The target was a helicase associated domain-containing protein from an unclassified Prevotella, of which the sequence used here may represent a single domain. Its binding site was largely helical and rich in lysine and arginine, with some acidic, amide and hydrophobic side chains among them.

Target sequence: MFSSEAMTQDEAWKKNYDEVMSFITENGRNLSKYNLEERRLYTWLKHNRKQMNQGLLKPEREVRFRELLAMAEQYKRKNQYE

The starting binder was an antibody Fv: VH: EVQLVESGGGLVQPGGSLRLSCAASEFSVSVYSMSWVRQAPGKGLEWVSVIFVLGSTDYADSVKGRFTISRDNSKNTLYLQMNSLRAEDTGVYYCARTLMGIFVYWGQGTLVTVSS VL: DIQMTQSPSSLSASVGDRVTITCQASQDVDEDLNWYQQKPGKAPKLLIFDTDTLMTGVPSRFSASGSGTDFTFTISSLQPEDIATYYCHQDGRYPLTFGQGTRLEIK

Modelled complex:
């Protein structure tokens, strides 16, 4: 009971990764900090991007997170009247 | 350690062409976005182009239609093909490893001089 | 396109002084604002990203703040090795754009 409810740090990280990846894929856009329902995942994404830029992500997380960012980059906003 | 080494700069007349290379070590150019950023002598920084991990590209308006960014994953090298060069293209060209638009690692640059 | 305007264009200060550089965006860039240091003859170096987050190894005398269109970069106690040109840079929208730079010299 407690072991199944007490996710490991790696399991919790993977869950957030999957939720963010699903959000972007299903919605065809990036997360917004201005949407309260999206704020938790936005904060998780921001935190991990900071860790990656600072060289602080575990190597296996860096590989996965880089793949997530590659997906997210294609939705980065260009000039809106183009 | 991550290293980026640019080459291919030189003196060229207006209307000419050059191809810049950026050799990467300690990472694969296929798994990060890569950019070119230039700096005219005594001037500021100007983003030139990006190639994204998934292969799409983007360019500054000043170089669209004249410059092409590409990469060769087997040689772990980023390229910038520069055609129809103009005097205002003169500057030091840096390659940079890019993450969501942030230039985290930079090469030391290669000088391009377009003399009219 | 988003234009980035830095102030001042150049400044001289004494060792130990507090130095502040401002950067203004022509449109809201949220927190997508970064600061680079470029020493003479060298490539730029990322110091601060996402408005206020220091890269690993950057001294704590460097700090930054802001949001939206108005951003500041501060050196709390200027050191001789801080002679450089400093650039702000927005990554909120393509094309990516830089401020024109602020050249900092020691008196």
């Amino acid at each position: 009971m407690f072991s199944s409810e007490a996710m490991t740090q790696d399991e919790a990280w993977k869950k957030n990764y999957d939720e963010v990846m699903s959000f972007i894929t299903e919605n065809g856009r990036n997360l917004s900090k201005y949407n309260l329902e999206e704020r938790r995942l936005y904060t998780w994404l921001k935190h991990n991007r900071k860790q990656m830029n600072q060289g602080l992500l575990k190597p296996e997380r860096e590989v996965r997170f880089r793949e997530l960012l590659a997906m997210a980059e294609q939705y980065k906003r260009k000039n809106q009247y183009e | 350690e991550v290293q980026l080494v640019e080459s291919g700069g030189g003196l060229v007349q207006p209307g000419g062409s050059l191809r810049l290379s950026c050799a990467a070590s300690e990472f694969s150019v296929s798994v990060y976005s890569m950019s070119w950023v230039r700096q005219a002598p005594g001037k500021g920084l100007e983003w030139v182009s990006v190639i994204f991990v998934l292969g799409s590209t983007d360019y500054a308006d000043s170089v669209k239609g004249r410059f092409t960014i590409s990469r060769d994953n087997s040689k772990n090298t980023l390229y910038l093909q520069m055609n129809s060069l103009r005097a205002e293209d003169t500057g030091v060209y840096y390659c940079a490893r890019t993450l969501m638009g942030i230039f985290v690692y930079w090469g030391q640059g290669t000088l391009v001089t377009v003399s009219s | 396109d988003i234009q980035m305007t830095q102030s001042p264009s150049s400044l001289s200060a004494s060792v130990g002084d507090r130095v502040t550089i401002t950067c203004q965006a022509s449109q809201d860039v949220d927190e997508d604002l970064n600061w680079y240091q470029q020493k003479p003859g060298k490539a730029p170096k990322l110091l601060i990203f996402d408005t206020d987050t220091l890269m690993t190894g950057v001294p704590s005398r460097f700090s930054a703040s802001g949001s939206g269109t108005d951003f500041t970069f501060t050196i709390s106690s200027l050191q001789p090795e801080d002679i450089a040109t400093y650039y702000c840079h927005q990554d909120g929208r393509y094309p990516l754009t830089f401020g024109q730079g602020t050249r900092l010299e020691i008196k």

All structures and binding outcomes were computed, and none was measured. Residues are numbered sequentially along each chain, not by an antibody scheme. Binder residues are labelled heavy or light, and unlabelled residues belong to the target. Each mutant was built on and compared with the template, the best design up to that point.

## Mutant 1: heavy 58

Introducing heavy Asp58 to Asn left the predicted affinity about unchanged. The aspartate, in CDR-H2, had only grazed Lys78, and the asparagine made no steady contact. A charge so loosely engaged probably contributed little in this setting. The starting design remained the template.

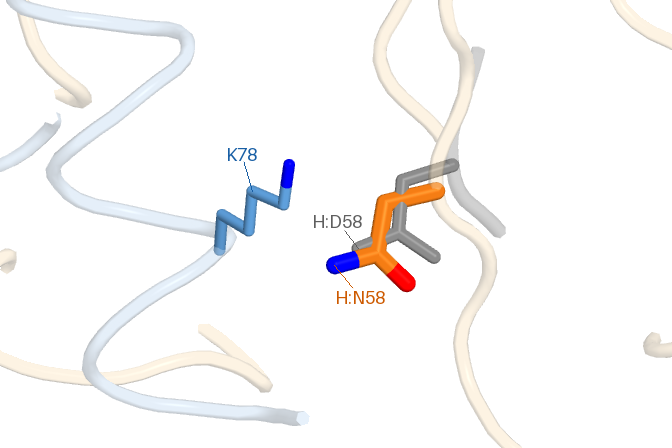
Heavy Asp58 to Asn beside target Lys78, with the old side chain in gray, the new one in orange and the target in blue. Dashes in these pictures mark polar contacts in a single prediction; the text goes by what most predictions agree on, which may be fewer bonds.

## Mutant 2: heavy 33 and 99

Upon mutation of heavy Ser33 to Tyr and heavy Leu99 to Asn, the complex was predicted to form far less readily. The serine in CDR-H1 had hydrogen-bonded to Glu73, and the leucine in CDR-H3 had rested against Met52 and Leu69. The mutant could not be placed reliably on the target, so its contacts were unknown. Crowding by the tyrosine ring and loss of nonpolar contact were both plausible causes. The pair was discarded.

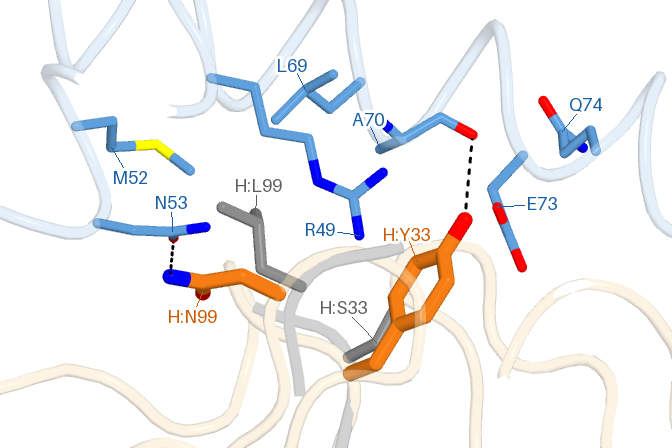
Heavy Ser33 to Tyr and Leu99 to Asn, with target residues including Met52, Leu69 and Glu73.

## Mutant 3: light 94

With light Tyr94 changed to Lys, predicted affinity diminished relative to the template. The CDR-L3 tyrosine had lain against Lys76 and shared a backbone hydrogen bond with Arg77, whereas the lysine touched Tyr81 instead. New hydrogen bonds from heavy Tyr32 to Arg66 and from the heavy Met100 backbone to Lys76 did not compensate. A cation was probably a poor substitute for tyrosine among these basic residues, and the tyrosine was kept.

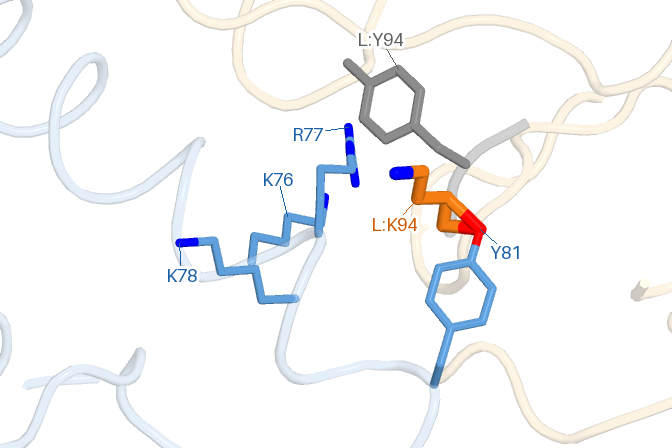
Light Tyr94 to Lys, with target Lys76, Arg77, Lys78 and Tyr81.

## Mutant 4: light 31 and 94

Under light Glu31 to Pro and light Tyr94 to Phe, modelled binding was worse. In CDR-L1, proline gave up the glutamate's salt bridge to Lys33 and merely leaned on Lys46. Light Asp32 lost its own bridge to Lys46, while light Asp30 traded packing against Lys33 for a backbone hydrogen bond. The phenylalanine scarcely reached Arg77 and lacked the tyrosine's contact with Lys76. Either the lost charge pairing or the missing hydroxyl could have been responsible, and neither mutation was retained.

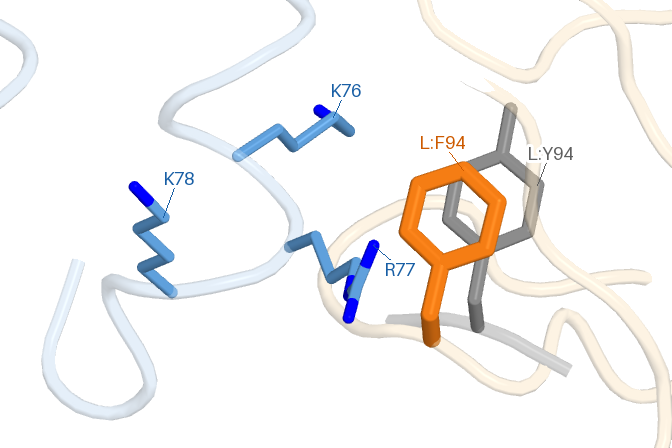
Light Tyr94 to Phe, with target Lys76, Arg77 and Lys78.

## Mutant 5: light 31

Applied to the template, light Glu31 to Asp favored binding in the prediction. The shorter side chain kept its charge but changed partners, pairing with Lys46 instead of Lys33. Light Asp50 also came to rest against Lys46, and light Arg93 against Asn79. Removing one methylene apparently set the carboxylate in a better position, while the neighboring light Asp30 still served Lys33. This mutant became the template.

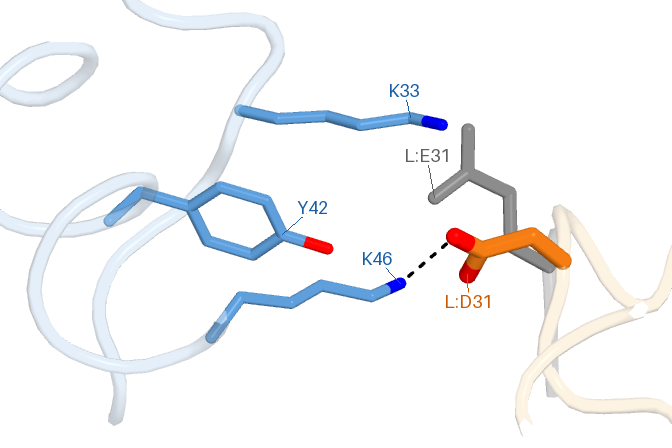
Light Glu31 to Asp, with target Lys33, Tyr42 and Lys46.

## Mutant 6: heavy 99 and light 54

Introducing heavy Leu99 to Gln and light Leu54 to Ser made little difference to the computed affinity. Glutamine kept the contact with Met52, gave up Leu69 and added a hydrogen bond to Asn53. Light position 54, in CDR-L2, bonded to Gln54 through its backbone, which serine did equally well. Elsewhere, the heavy Val31 backbone bond to Arg66 and the light Arg93 contact with Asn79 disappeared. Gains and losses seemed to balance, and the template stood.

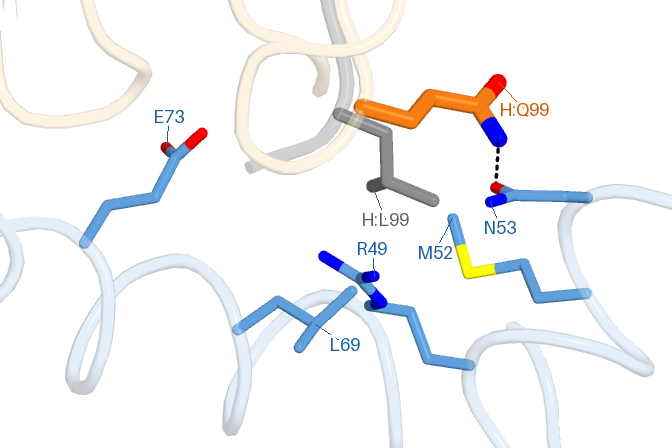
Heavy Leu99 to Gln, with target residues including Met52, Asn53 and Leu69.

## Mutant 7: heavy 56 and light 30

Upon mutation of heavy Ser56 to Glu and light Asp30 to Glu, the modelled complex formed much less readily. Heavy position 56, in CDR-H2, went from no steady contact to brushing Gln74, so its new charge found no partner. Light Glu30 lay against Lys33 and Tyr34 without the aspartate's salt bridge to Lys33, and light Asp50 lost a bridge to Lys50. Although the blame could not be divided, the result suggested that acids helped on this basic surface only when well placed. Both mutations were dropped.

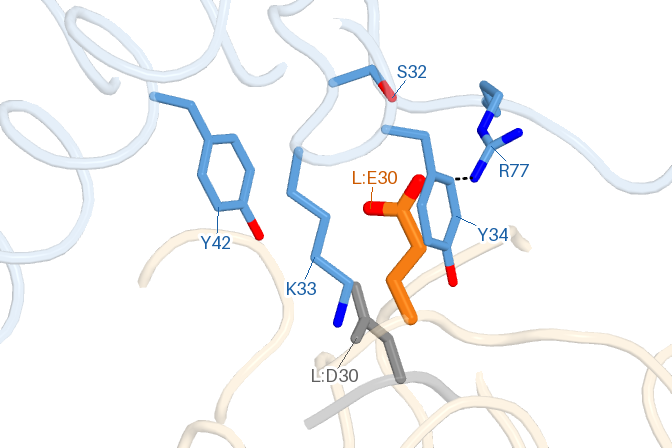
Light Asp30 to Glu, with target residues including Lys33 and Tyr34.

## Mutant 8: light 31 and 91

With light Asp31 changed to Tyr and light Asp91 to Ser, predicted affinity fell far below that of the template. The first aspartate had paired with Lys46. The second, in CDR-L3, had held Lys76 by a salt bridge and a backbone hydrogen bond. No dependable model of the complex emerged. Removing carboxylates from both lysines at once was a likely cause, though the tyrosine's bulk may have contributed. The template was unchanged.

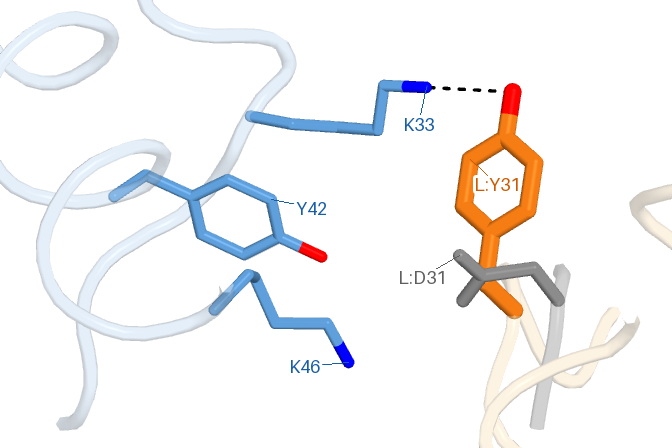
Light Asp31 to Tyr, with target Lys33, Tyr42 and Lys46.

## Mutant 9: heavy 54

Under heavy Leu54 to Asp, binding was predicted to be worse. The CDR-H2 leucine had covered Ala70 and Gln74, but the aspartate only skimmed Gln74. The backbones of heavy Met100 and Gly101 gained hydrogen bonds, yet heavy Met100 left Arg49, light Phe49 left Gln54, and light Asp30 lost its bridge to Lys33. The uncharged patch around Ala70 appeared to suit a nonpolar side chain better than a carboxylate, which is costly to strip of water. Leucine stayed.

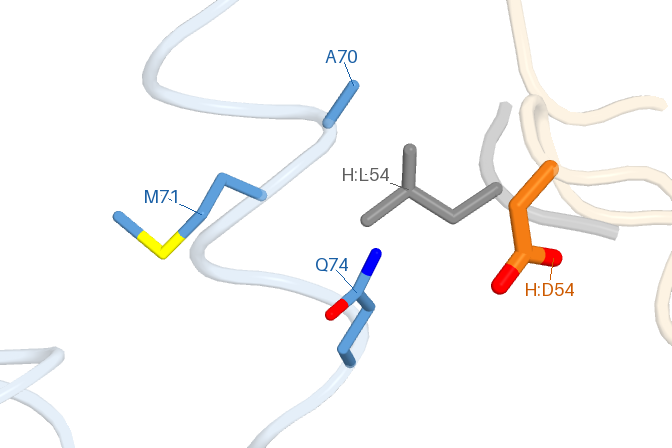
Heavy Leu54 to Asp, with target Ala70, Met71 and Gln74.

## Mutant 10: heavy 31 and 52

Applied together, heavy Val31 to Asp and heavy Phe52 to Leu favored binding in the model. The CDR-H1 aspartate still lay against Arg66, with a salt bridge in place of the valine's backbone hydrogen bond. In CDR-H2, leucine preserved the phenylalanine's contact with Glu73, which gained a backbone hydrogen bond from heavy Val53 and lost the one from heavy Met100. The new ion pair, a better fit of the smaller leucine, or both could explain the gain. The pair was carried forward in the new template.

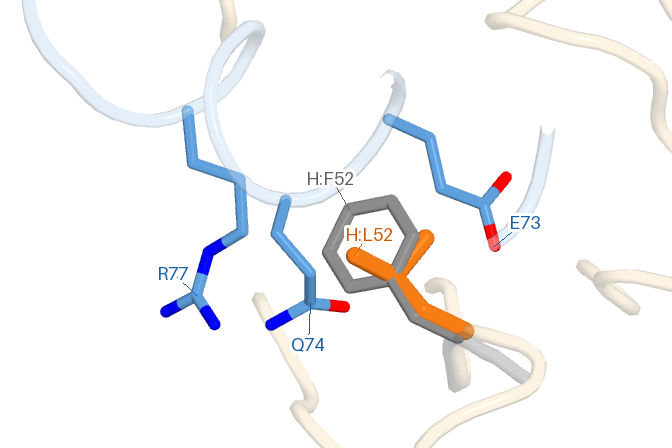
Heavy Phe52 to Leu, with target Glu73, Gln74 and Arg77.

## Mutant 11: light 32

Introducing light Asp32 to Ser left the expected affinity essentially where it was. This CDR-L1 aspartate had bridged to Lys46 in the starting design, but by now it only grazed Lys46 and Arg49. Serine made no steady contact. With light Asp31 engaging Lys46, the neighboring acid had probably become redundant. The mutation was not adopted.

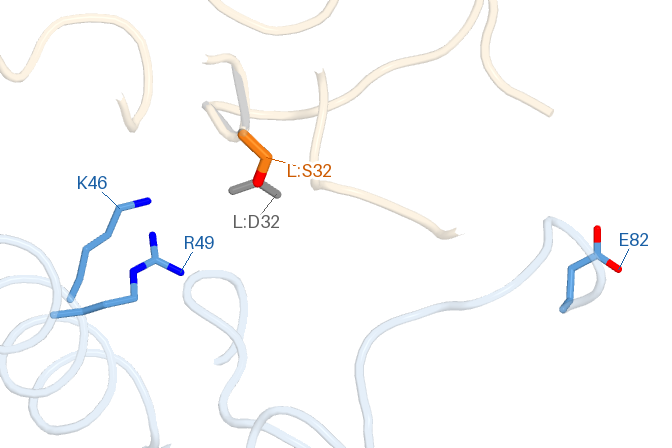
Light Asp32 to Ser, with target Lys46, Arg49 and Glu82.

## Mutant 12: heavy 99 and 101

Upon mutation of heavy Leu99 to Val and heavy Gly101 to Asp, both in CDR-H3, the complex was predicted to form more readily. Valine kept Met52 and exchanged Leu69 for Arg49 and Asn53. Where glycine had made no steady contact, aspartate formed a salt bridge with Lys76. Heavy Asp58 also engaged, bridging to Arg77 and hydrogen-bonding to Tyr81, although light Asp50 lost its bridge to Lys50 and light Tyr94 left Lys76. Better charge pairing around Lys76 and Arg77 was a reasonable explanation, but the valine's share was not separated. This mutant became the template.

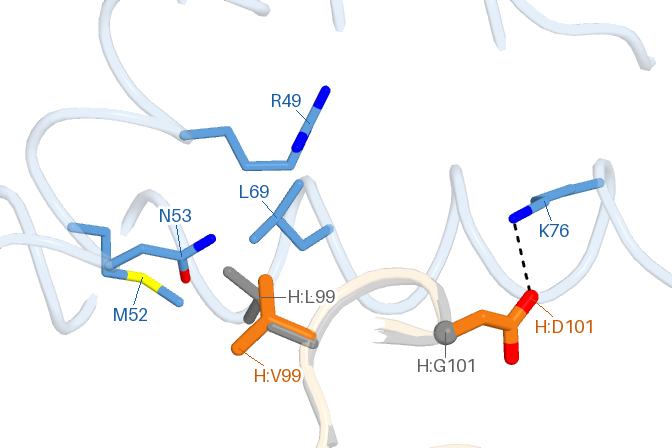
Heavy Leu99 to Val and Gly101 to Asp, with target Arg49, Met52, Asn53, Leu69 and Lys76.

## Mutant 13: light 55

With light Met55 changed to Arg, computed affinity dropped sharply. The CDR-L2 methionine had fitted against Asn53, whereas arginine made only glancing contact with Asn53 and Gln54. Light Asp30 gained packing on Lys33, and light Thr56 a backbone hydrogen bond to Gln54. These modest changes did not account for so large a loss, although an unpaired cation facing a basic target may have been costly. Methionine was retained.

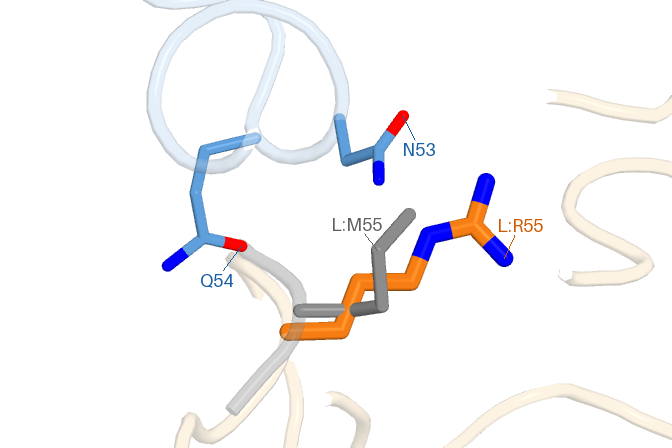
Light Met55 to Arg, with target Asn53 and Gln54.

## Mutant 14: heavy 31 and light 93

Under heavy Asp31 to Leu and light Arg93 to Lys, predicted binding was largely unaffected. Leucine stayed against Arg66 without the salt bridge, while the CDR-L3 lysine settled on Gln80, which the arginine had hardly reached. Either the bridge to Arg66 mattered little or the lysine offset its loss, so heavy Asp31 could not be assumed to explain the gain in mutant 10. The template was kept.

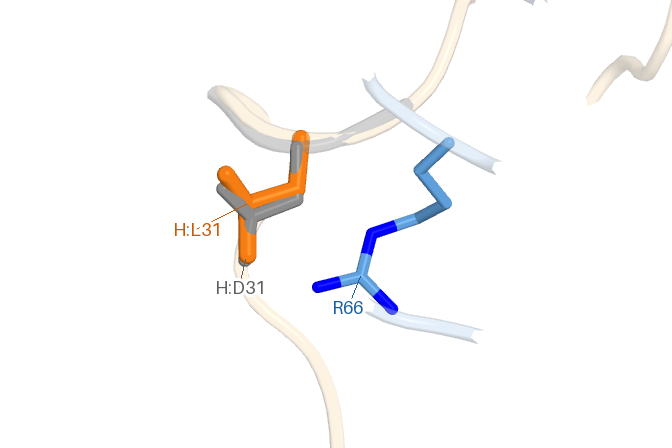
Heavy Asp31 to Leu, with target Arg66.

## Mutant 15: heavy 101

Applied to the template, heavy Asp101 to Tyr strongly disfavored modelled binding. Tyrosine lay against Lys76 and hydrogen-bonded to the backbone of Glu73, but the salt bridge was gone. CDR-H2 also loosened: heavy Leu52 and Asp58 lost packing on Arg77, and heavy Ser56 lost a hydrogen bond to Gln74. This single mutation pointed to a preference for a small acid beside Lys76, though it could not distinguish lost charge from added bulk. Aspartate stayed.

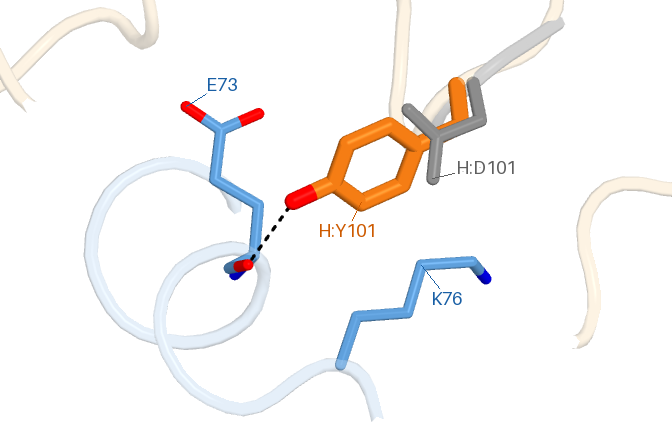
Heavy Asp101 to Tyr, with target Glu73 and Lys76.

## Mutant 16: heavy 33 and 57

Introducing heavy Ser33 to Val and heavy Thr57 to Ile decreased the predicted affinity. Valine touched Glu73 but could not replace the serine's hydrogen bond, and the CDR-H2 isoleucine lost the threonine's faint contact with Arg77. Heavy Asp101 gained a bridge to Arg77, while heavy Asp31 and Leu52 lost packing on Arg66 and Glu73, respectively. As in mutant 2, the result was consistent with Glu73 favoring a small hydrogen-bond donor, but heavy Ser33 was never changed alone. The pair was set aside.

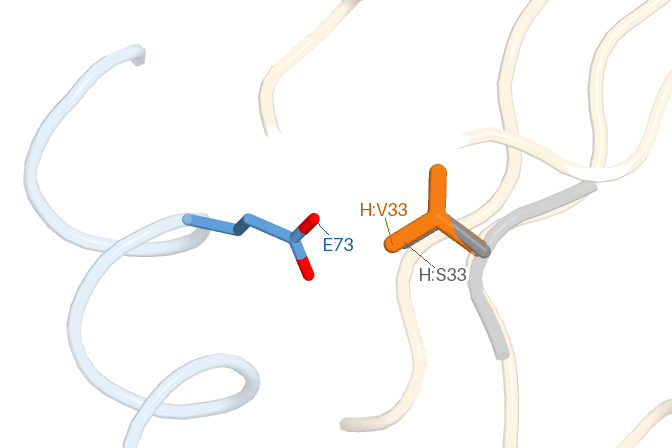
Heavy Ser33 to Val, with target Glu73.

## What the target favored

The best design was mutant 12, which carried light Glu31 to Asp together with heavy Val31 to Asp, Phe52 to Leu, Leu99 to Val and Gly101 to Asp. Its interface was modelled with confidence, and it was predicted to bind far better than the starting design.

Final sequence: VH: EVQLVESGGGLVQPGGSLRLSCAASEFSVSDYSMSWVRQAPGKGLEWVSVILVLGSTDYADSVKGRFTISRDNSKNTLYLQMNSLRAEDTGVYYCARTVMDIFVYWGQGTLVTVSS VL: DIQMTQSPSSLSASVGDRVTITCQASQDVDDDLNWYQQKPGKAPKLLIFDTDTLMTGVPSRFSASGSGTDFTFTISSLQPEDIATYYCHQDGRYPLTFGQGTRLEIK

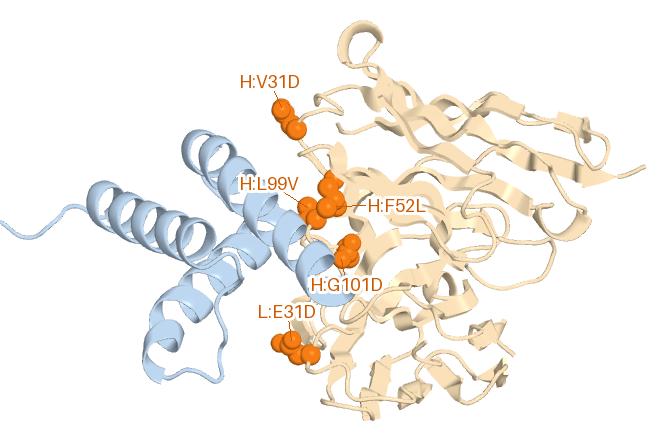
The final complex, with the target in pale blue, the binder in pale orange and side chains that differ from the start as orange spheres.

Above all, the predictions favored short acids placed directly against the target's basic residues. The clearest cases were light Asp31 at Lys46 and heavy Asp101 at Lys76. Light Asp30 at Lys33, light Asp50 at Arg49, light Asp91 at Lys76 and heavy Asp58 at Arg77 extended the pattern, while the charge of heavy Asp31 at Arg66 was less clearly needed.

Between the ion pairs, the favored design used nonpolar side chains: heavy Leu54 over Ala70, light Met55 against Asn53, and heavy Met100, never varied, across Arg49, Leu69, Ala72 and Glu73. It also kept the small donor heavy Ser33 at Glu73 and light Tyr94 beside Arg77, Gln80 and Tyr81. Heavy 99, light 32 and light 54 appeared more tolerant.

The predictions argued against new cations at light 55 and 94, an acid at heavy 54 and a bulky ring at heavy 101. Less certainly, because the mutations came in pairs, they disfavored replacing heavy Ser33, removing the acids at light 31 and 91, and placing glutamate at light 30 and heavy 56. Negative charge appeared to help where its reach and position matched a particular lysine or arginine.